A nanobody against a bacterial N-acetyltransferase

The surface covered by the binder lay across several β-strands of a bacterial N-acetyltransferase and extended onto the neighboring loops. All structures and effects on binding described here came from a structure prediction model, and none was measured in a laboratory.

Target sequence: MAENYELIDNKERHQYEFHVEKYTPRIEYIKSINGEIFLTHTEVPAGLGGRGIGSQLVEKTLQDIERQQLRLVPLCPFIAGYIHKHPEWRRIVLRGVHV

Starting nanobody: QVQLVESGGGPVEAGGSLRLSCAASGRTDGIIFMAWFRQAPGKEREFLSVLMRDGKIASIADSVKGRFTMSRDPAKITVYLQMNGLKPEDTAVYYCAAAYIPGRTSGGGRRATIDWGQGTQVTVSS

Co-folded model of the target and the binder:
Amino acid sequence: MAENYELIDNKERHQYEFHVEKYTPRIEYIKSINGEIFLTHTEVPAGLGGRGIGSQLVEKTLQDIERQQLRLVPLCPFIAGYIHKHPEWRRIVLRGVHV
Amino acid sequence: QVQLVESGGGPVEAGGSLRLSCAASGRTDGIIFMAWFRQAPGKEREFLSVLMRDGKIASIADSVKGRFTMSRDPAKITVYLQMNGLKPEDTAVYYCAAAYIPGRTSGGGRRATIDWGQGTQVTVSS
Repeated sequence: MAENYELIDNKERHQYEFHVEKYTPRIEYIKSINGEIFLTHTEVPAGLGGRGIGSQLVEKTLQDIERQQLRLVPLCPFIAGYIHKHPEWRRIVLRGVHV
Repeated sequence: QVQLVESGGGPVEAGGSLRLSCAASGRTDGIIFMAWFRQAPGKEREFLSVLMRDGKIASIADSVKGRFTMSRDPAKITVYLQMNGLKPEDTAVYYCAAAYIPGRTSGGGRRATIDWGQGTQVTVSS
């Protein structure tokens, strides 16, 4: 059974993360004062591959961005790829940015 | 804090070209990326392009793909936006932004910040 992980917004390191066993899969971000959030890097350790952890991390991150009413700039290819597969998330992408 | 100065804007006829420059000064050693945005009258600010610290262009807006090119001078903290084939709908104030991590914080962590330039006006006539 796939486990459900708690999304942690690590504000000191500027990243969303899960704590999974000894691993910390993460999405690094930069927030602007104008309400944009740039997702700059995604790291899912190779030991966690094939468990759906990366997709769960992205989905919960996007849900939190939407809840905060931030406008998304997906600089990381992993995030951009997720949005391409789940195009409903384009609704939170900053105007002019195409995924 | 990073200070950004844009230049190179002005009037241009449709089909023409402009090259915008953005010079960064201040605490530039912490810059993670630099980006170009624009804002047309009465519209929200639109992302155009971003250049990462490692020199890669991570994204460019579809509306300008093939016409605009972002680049940098690696000897200076200066980025450029080469704009070719300009159209009247490209009329806007163009802004440079830099994302950076200022030095140590009181909590020992780091806080990323985005600073913006004052903008440079591009006006494309038909």

Residues were numbered sequentially along each chain, without an antibody numbering scheme. Each variant was compared with its parent sequence, the best design up to that point.

The first variant carried Arg104Tyr in CDR3, the nanobody's third binding loop. The starting design could not be placed reliably on the target, so Arg104 had no assignable partner. Predicted binding was reduced. The placement remained uncertain, leaving no contacts to explain the result.

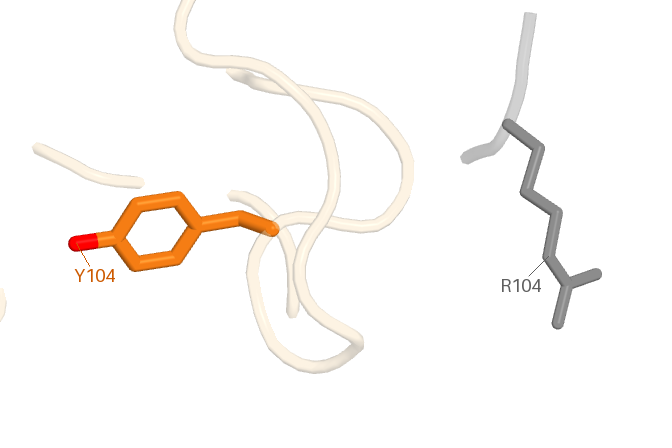
Arg104Tyr, with the old binder laid onto the new pose and no target residue near enough to draw; close-ups show old side chains in gray, new ones in orange and target residues in blue. In every panel, a dashed line is a polar contact in that particular model; only those that persist from model to model count as bonds in the text.

Ile32Tyr/Ala58Pro/Arg110Glu changed one residue in each CDR, again with no defined contacts beforehand. Predicted binding was improved, and this became the parent sequence. Tyr32 rested against target Thr40, while Pro58 and Glu110 grazed target Leu75 and His14, respectively. The larger aromatic ring, stiffer backbone or reversed charge might each have helped.

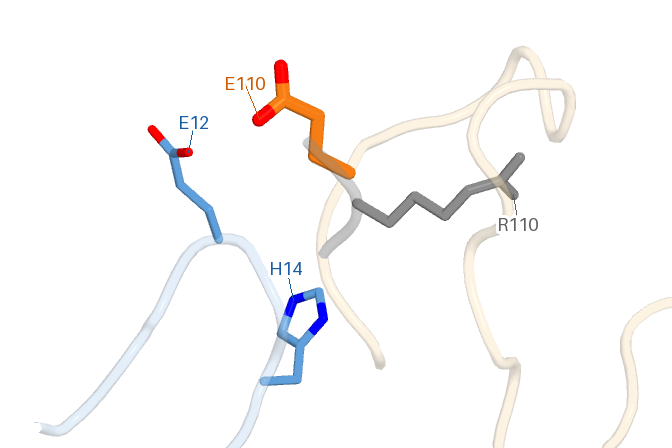
Arg110Glu, with target Glu12 and His14.

Ala112Arg replaced a CDR3 alanine that lay against target His14 and Ile30 and hydrogen-bonded to His14 through its backbone. The mutation improved predicted binding and was kept. Arg112 only brushed target Ile33, but framework Glu44 gained a backbone hydrogen bond to target Arg95. The benefit may have come from a shift in the binder's overall seating.

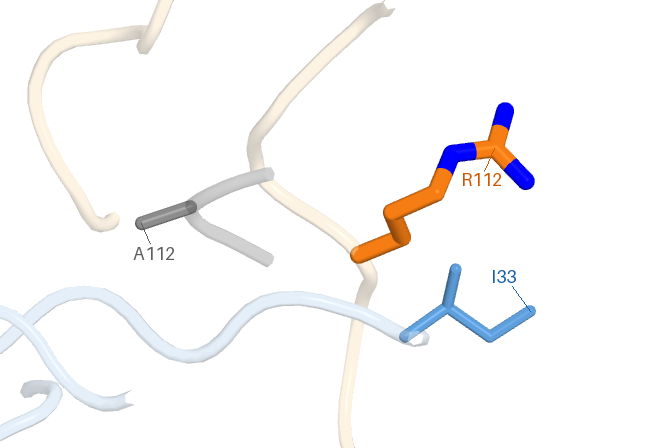
Ala112Arg near target Ile33, with the old binder laid onto the new pose.

Phe33Ile removed a CDR1 ring that sat against target Phe38 and Leu75. Predicted binding was greatly reduced, and the binder no longer had a well-defined position. Isoleucine is also hydrophobic, so this patch probably required the reach or flat face of phenylalanine.

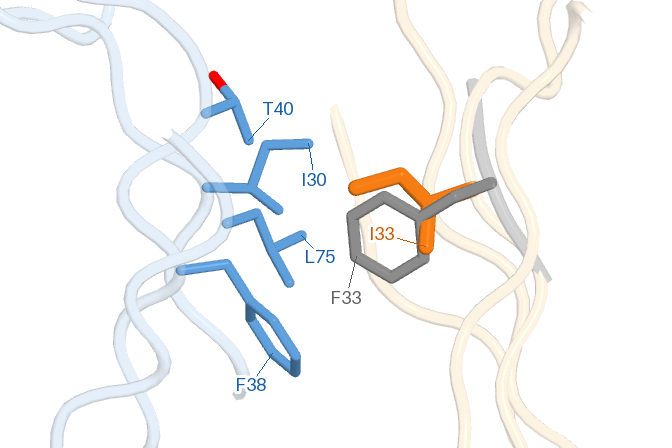
Phe33Ile laid onto the earlier pose, with target Ile30, Phe38, Thr40 and Leu75.

Phe33Leu/Gly103Ala/Arg112Trp altered the same ring together with two CDR3 residues: Gly103, which had no stable partner, and Arg112, at the edge of target Ile33. A large reduction in predicted binding followed, with no dependable placement. Loss of the ring was a plausible cause, although the other mutations could have contributed.

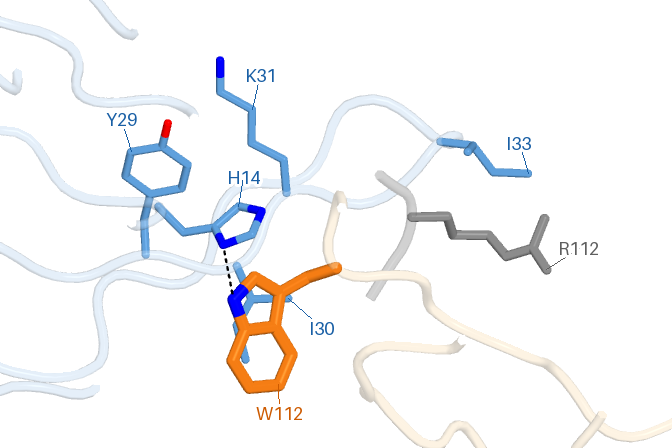
Arg112Trp, with target His14, Tyr29, Ile30, Lys31 and Ile33.

In Tyr32Ile/Glu110Lys/Arg112Leu, the outgoing tyrosine had contacted target Thr40, the arginine had skimmed target Ile33, and the glutamate by then had no persistent contact. Predicted binding was sharply reduced. The complex became uncertain even with binder Phe33 intact, though no single mutation could be blamed.

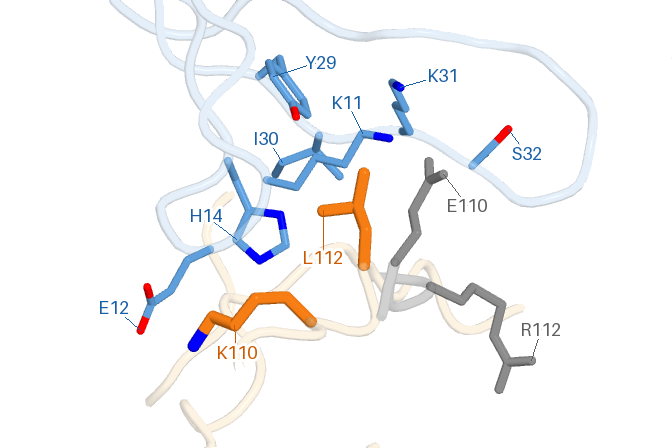
Arg112Leu and Glu110Lys, with target Lys11, Glu12, His14, Tyr29, Ile30, Lys31 and Ser32.

Gly107Asp added a carboxylate at a CDR3 position that made no lasting contact. Predicted binding was reduced. Asp107 found no partner, and although binder Thr113 reached target Ile30, binder Phe37 and Ile114 lost their packing against target Phe38 and Ile30, respectively. The hydrogen bond from Glu44 to target Arg95 also disappeared. Replacing a flexible glycine may have reshaped the loop.

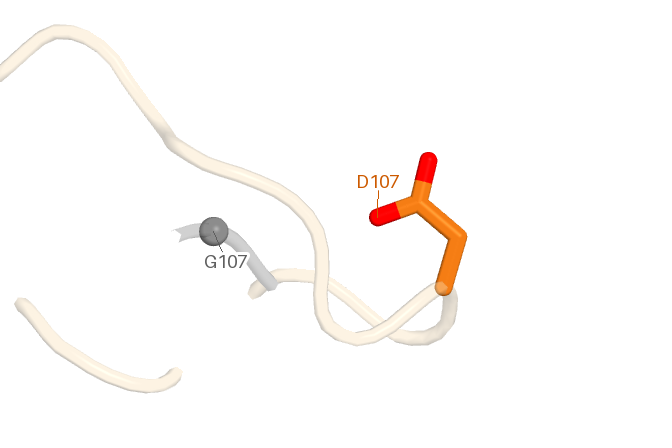
Gly107Asp, with the old binder laid onto the new pose and no target residue nearby.

Phe33Leu/Pro58Val/Ile114Leu exchanged three nonpolar residues. Phe33 had covered target Phe38 and Leu75, Pro58 had lightly met Leu75, and Ile114 in CDR3 had nestled against target Ile30, Ser32 and Phe38. The variant greatly reduced predicted binding and could not be positioned reliably. Shape seemed to matter beyond hydrophobicity, though the three effects were not separable.

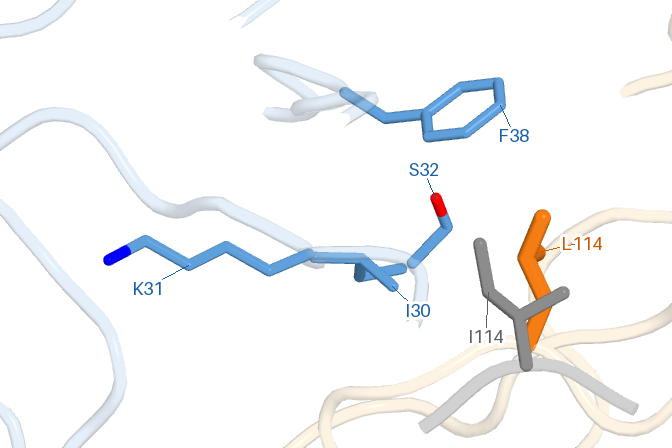
Ile114Leu, with target Ile30, Lys31, Ser32 and Phe38.

Phe33Tyr/Tyr100Glu/Glu110Tyr added a hydroxyl to the ring over target Phe38 and Leu75, replaced a CDR3 tyrosine that grazed target Ile30, and removed the unpaired glutamate. Predicted binding was much reduced, and no clear arrangement emerged. Polar groups beside a hydrophobic patch could have been costly, as could the lost charge at position 110.

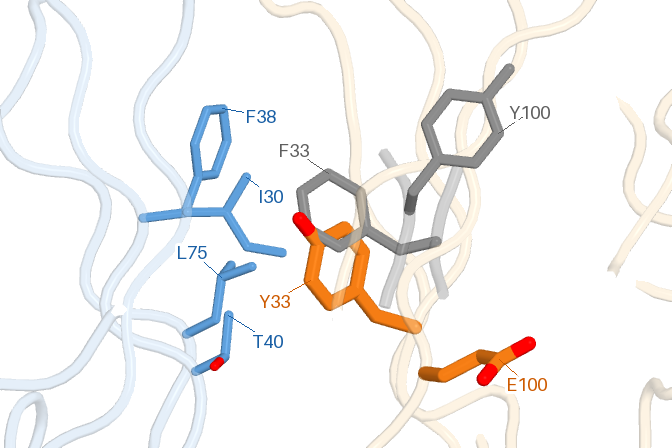
Phe33Tyr and Tyr100Glu, with target Ile30, Phe38, Thr40 and Leu75.

Phe33Asp substituted a short acid for the ring on target Phe38 and Leu75. This strongly reduced predicted binding and left the binder's position unresolved. Aspartate offers little nonpolar surface and is costly to remove from water, which probably made it a poor match for these residues.

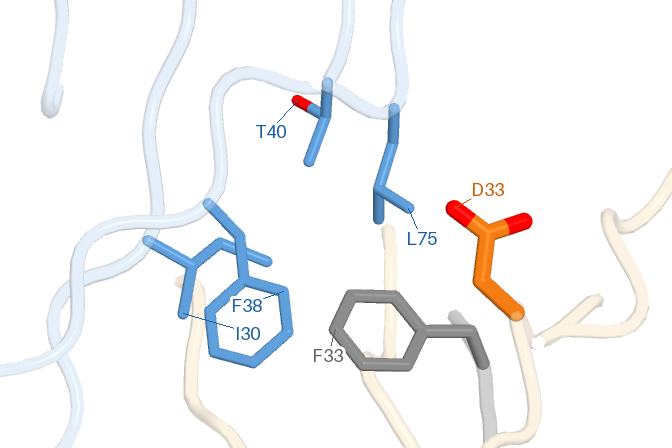
Phe33Asp, with target Ile30, Phe38, Thr40 and Leu75.

Arg53Trp changed a CDR2 residue with no consistent target contact. Predicted binding was improved, and the mutation entered the parent sequence. Trp53 made no consistent contact either, so direct interactions did not explain the gain.

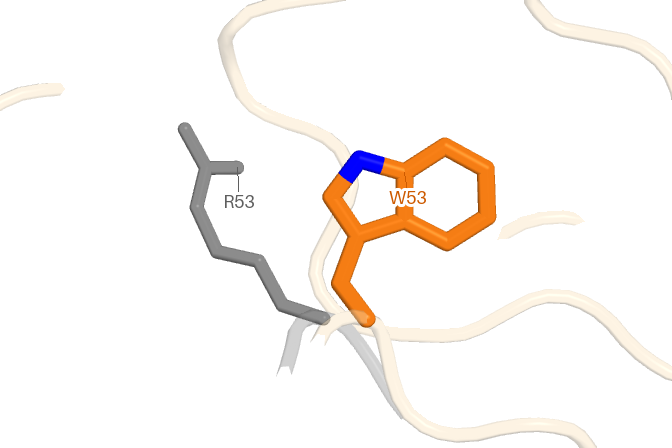
Arg53Trp, with no target residue close enough to draw.

Gly107Asp was then made in this new parent, where the glycine still lacked a partner. Predicted binding was greatly reduced. The aspartate remained unpaired, and framework Phe47 lost contact with target Gly96, suggesting an indirect effect on how the binder sat.

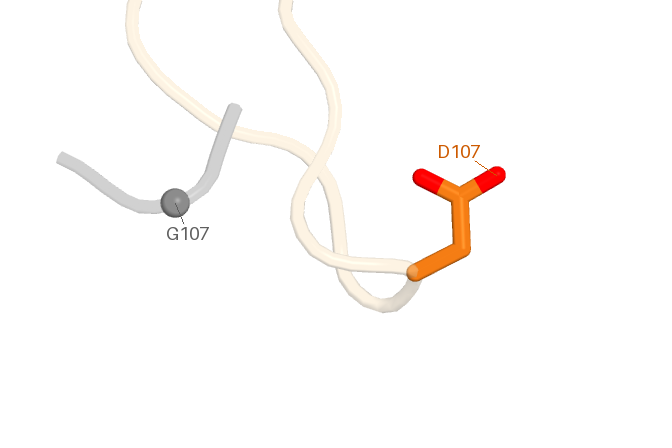
Gly107Asp, with the old binder superposed on the new pose and no target residue in range.

Tyr32Leu/Gly107Asp/Glu110Arg replaced the tyrosine on target Thr40 and two CDR3 residues without stable contacts. The reduction in predicted binding was large. Leu32 lay against target Ile30 and binder Val50 reached target Leu75, but neither new charge found a partner. Binder Glu46, Phe47 and Ile101 lost their packing against target Arg95, Gly96 and Ile30, respectively, which may have outweighed the gains.

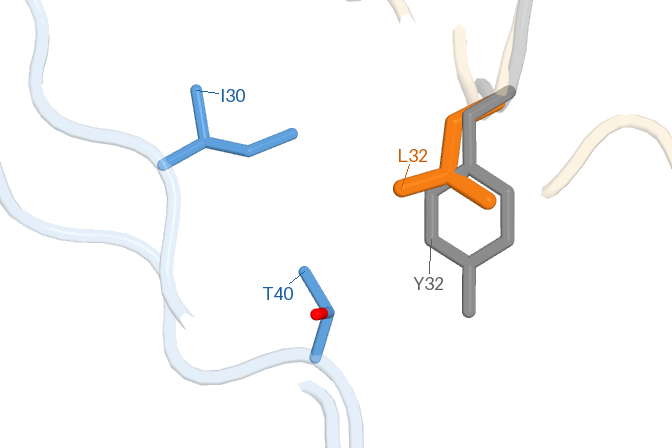
Tyr32Leu, with target Ile30 and Thr40.

Arg104Tyr/Gly107Asp/Glu110Arg involved only CDR3 residues that did not regularly touch the target. Predicted binding was sharply reduced. The new side chains also stayed free. Binder Ala99 met target Ile30 as Ile101 and Arg112 left it, and Phe47 parted from target Gly96, consistent with an unfavorable loop rearrangement.

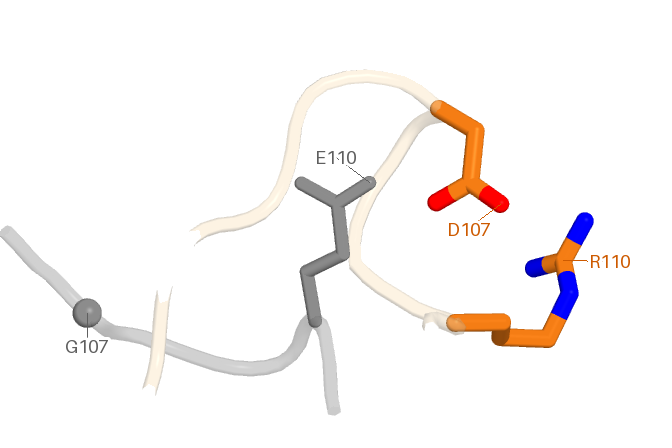
Glu110Arg and Gly107Asp, with the old binder laid onto the new pose and no target residue nearby.

Arg111Pro/Arg112Ile/Ile114Leu altered the end of CDR3. In the current parent, Arg111 brushed target His14, Arg112 lay along target His14 and Ile30 with a salt bridge to Glu28, and Ile114 contacted target Ile30, Ser32 and Phe38. Predicted binding was greatly reduced, and the modelled complex became unreliable. The lost salt bridge, proline's backbone constraint and altered packing were all possible causes.

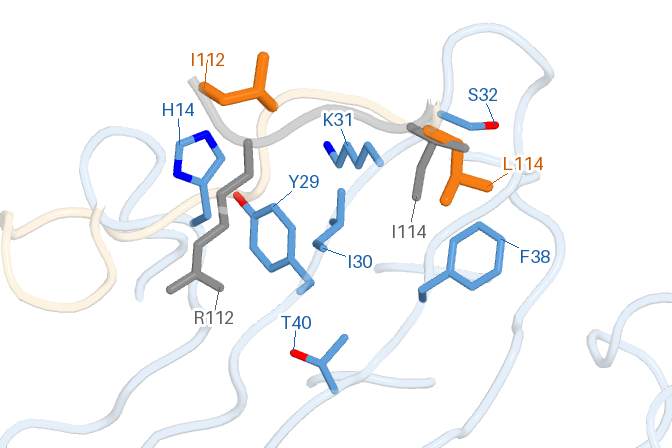
Arg112Ile and Ile114Leu laid onto the earlier pose, with target His14, Tyr29, Ile30, Lys31, Ser32, Phe38 and Thr40.

Glu110Arg alone reversed the charge of a residue with no stable partner. It reduced predicted binding by a wide margin. Arg110 was likewise unengaged, while framework Glu44 gained a salt bridge to target Arg71 and Phe47 lost target Gly96. The preference for glutamate may have reflected loop conformation or longer-range electrostatics.

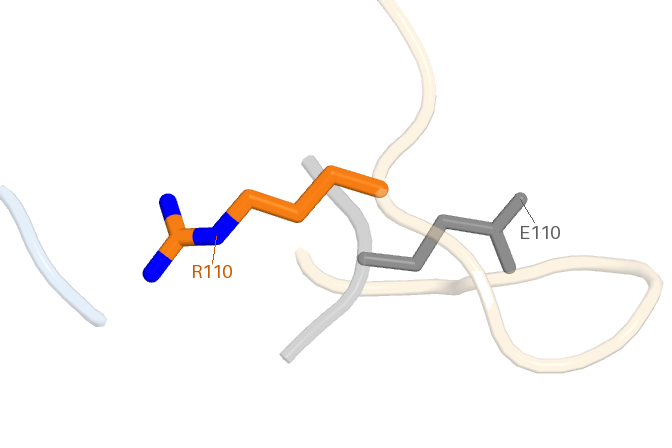
Glu110Arg, with no target residue close enough to draw.

Pro58Tyr replaced the CDR2 proline, which no longer held a target contact. Predicted binding was strongly reduced. Tyr58 gained no partner, binder Val50 met target Leu75, and Phe47 again separated from target Gly96. Proline's compactness or rigidity may have supported the nearby framework.

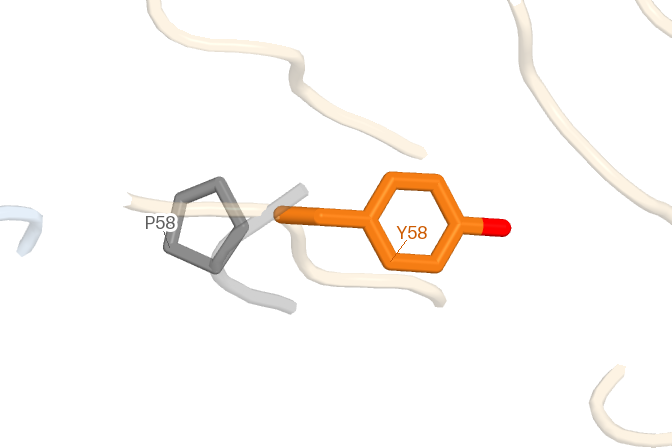
Pro58Tyr, with no target residue in range.

Tyr32Leu/Pro102Ile/Gly107Asp changed the tyrosine on target Thr40 and two CDR3 residues without lasting contacts. Predicted binding was improved, and all three mutations were carried forward. Leu32 grazed target Ile30 and Ile102 stayed free, but Asp107 now formed a salt bridge with target Arg13. Binder Thr105 met target Glu12, and Glu44 paired with target Arg71. Arg112 hydrogen-bonded to the backbone of target Arg13 while giving up its His14 packing and Glu28 salt bridge, and binder Ile101 left target Ile30. Removing Pro102 may have let the loop bring the previously unpaired aspartate to a positive charge, although no variant isolated that mutation.

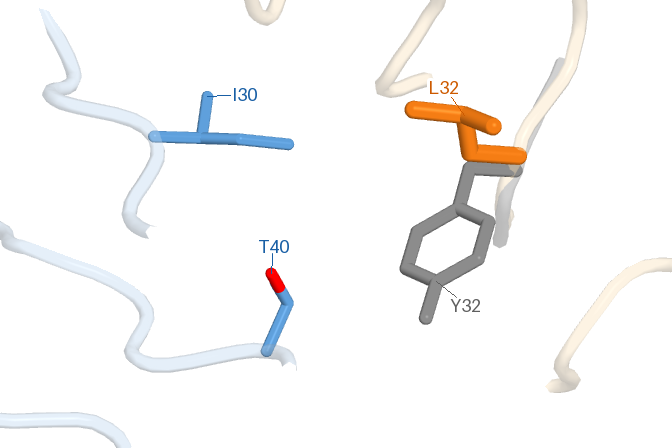
Tyr32Leu, shown with target Ile30 and Thr40.

Pro58Tyr was repeated in this parent, where the proline again had no regular partner. Predicted binding was greatly reduced. Tyr58 remained unengaged, and framework Trp116 lost its hydrogen bond to target Ser32, pointing once more to an indirect effect.

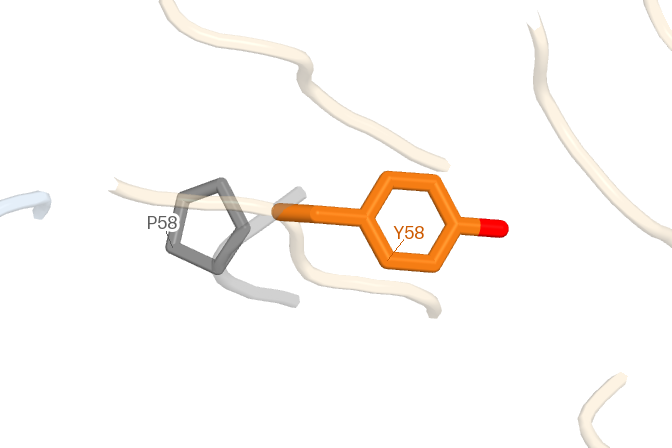
Pro58Tyr, with no target residue near enough to show.

The best design was Ile32Leu/Arg53Trp/Ala58Pro/Pro102Ile/Gly107Asp/Arg110Glu/Ala112Arg. Its predicted binding was greatly improved over the start, and its interface was modelled with confidence.

Final nanobody: QVQLVESGGGPVEAGGSLRLSCAASGRTDGILFMAWFRQAPGKEREFLSVLMWDGKIPSIADSVKGRFTMSRDPAKITVYLQMNGLKPEDTAVYYCAAAYIIGRTSDGGERRTIDWGQGTQVTVSS

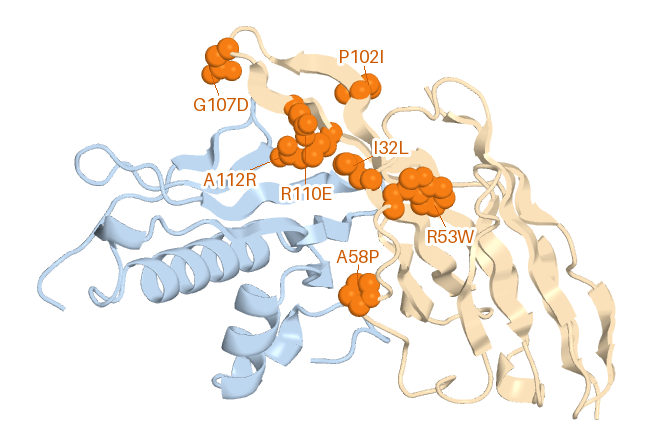
The whole final complex, with the target in pale blue, the binder in pale orange and side chains that differ from the start as orange spheres.

Overall, the predictions favored nonpolar cover for target Ile30, Phe38 and Leu75, supplied by binder Phe33 and Ile114, with framework Phe37 spanning target Phe38 and Leu94. Beside this patch they favored a polar CDR3 segment, with Thr105 against target Glu12, an acid at position 107 opposite target Arg13, and Arg112 hydrogen-bonded to the backbone of target Arg13 and His14. The framework carried much of the rest: Glu44 paired with target Arg71, Glu46, Phe47 and Ala61 lay along target Arg95 to Val97, and Asp62 and Trp116 hydrogen-bonded to target His98 and Ser32. These framework positions were never varied, nor was Lys43, whose positive charge sat close to target Arg95.

Away from direct contact, the predictions preferred tryptophan to arginine at binder position 53, proline to tyrosine at 58, and glutamate to arginine at 110. They disfavored every variant that replaced Phe33, as well as those replacing Arg112 or Ile114, although these two were replaced only alongside other mutations. Asp107 was favored only together with Leu32 and Ile102, where it reached target Arg13, and was disfavored wherever it remained unpaired.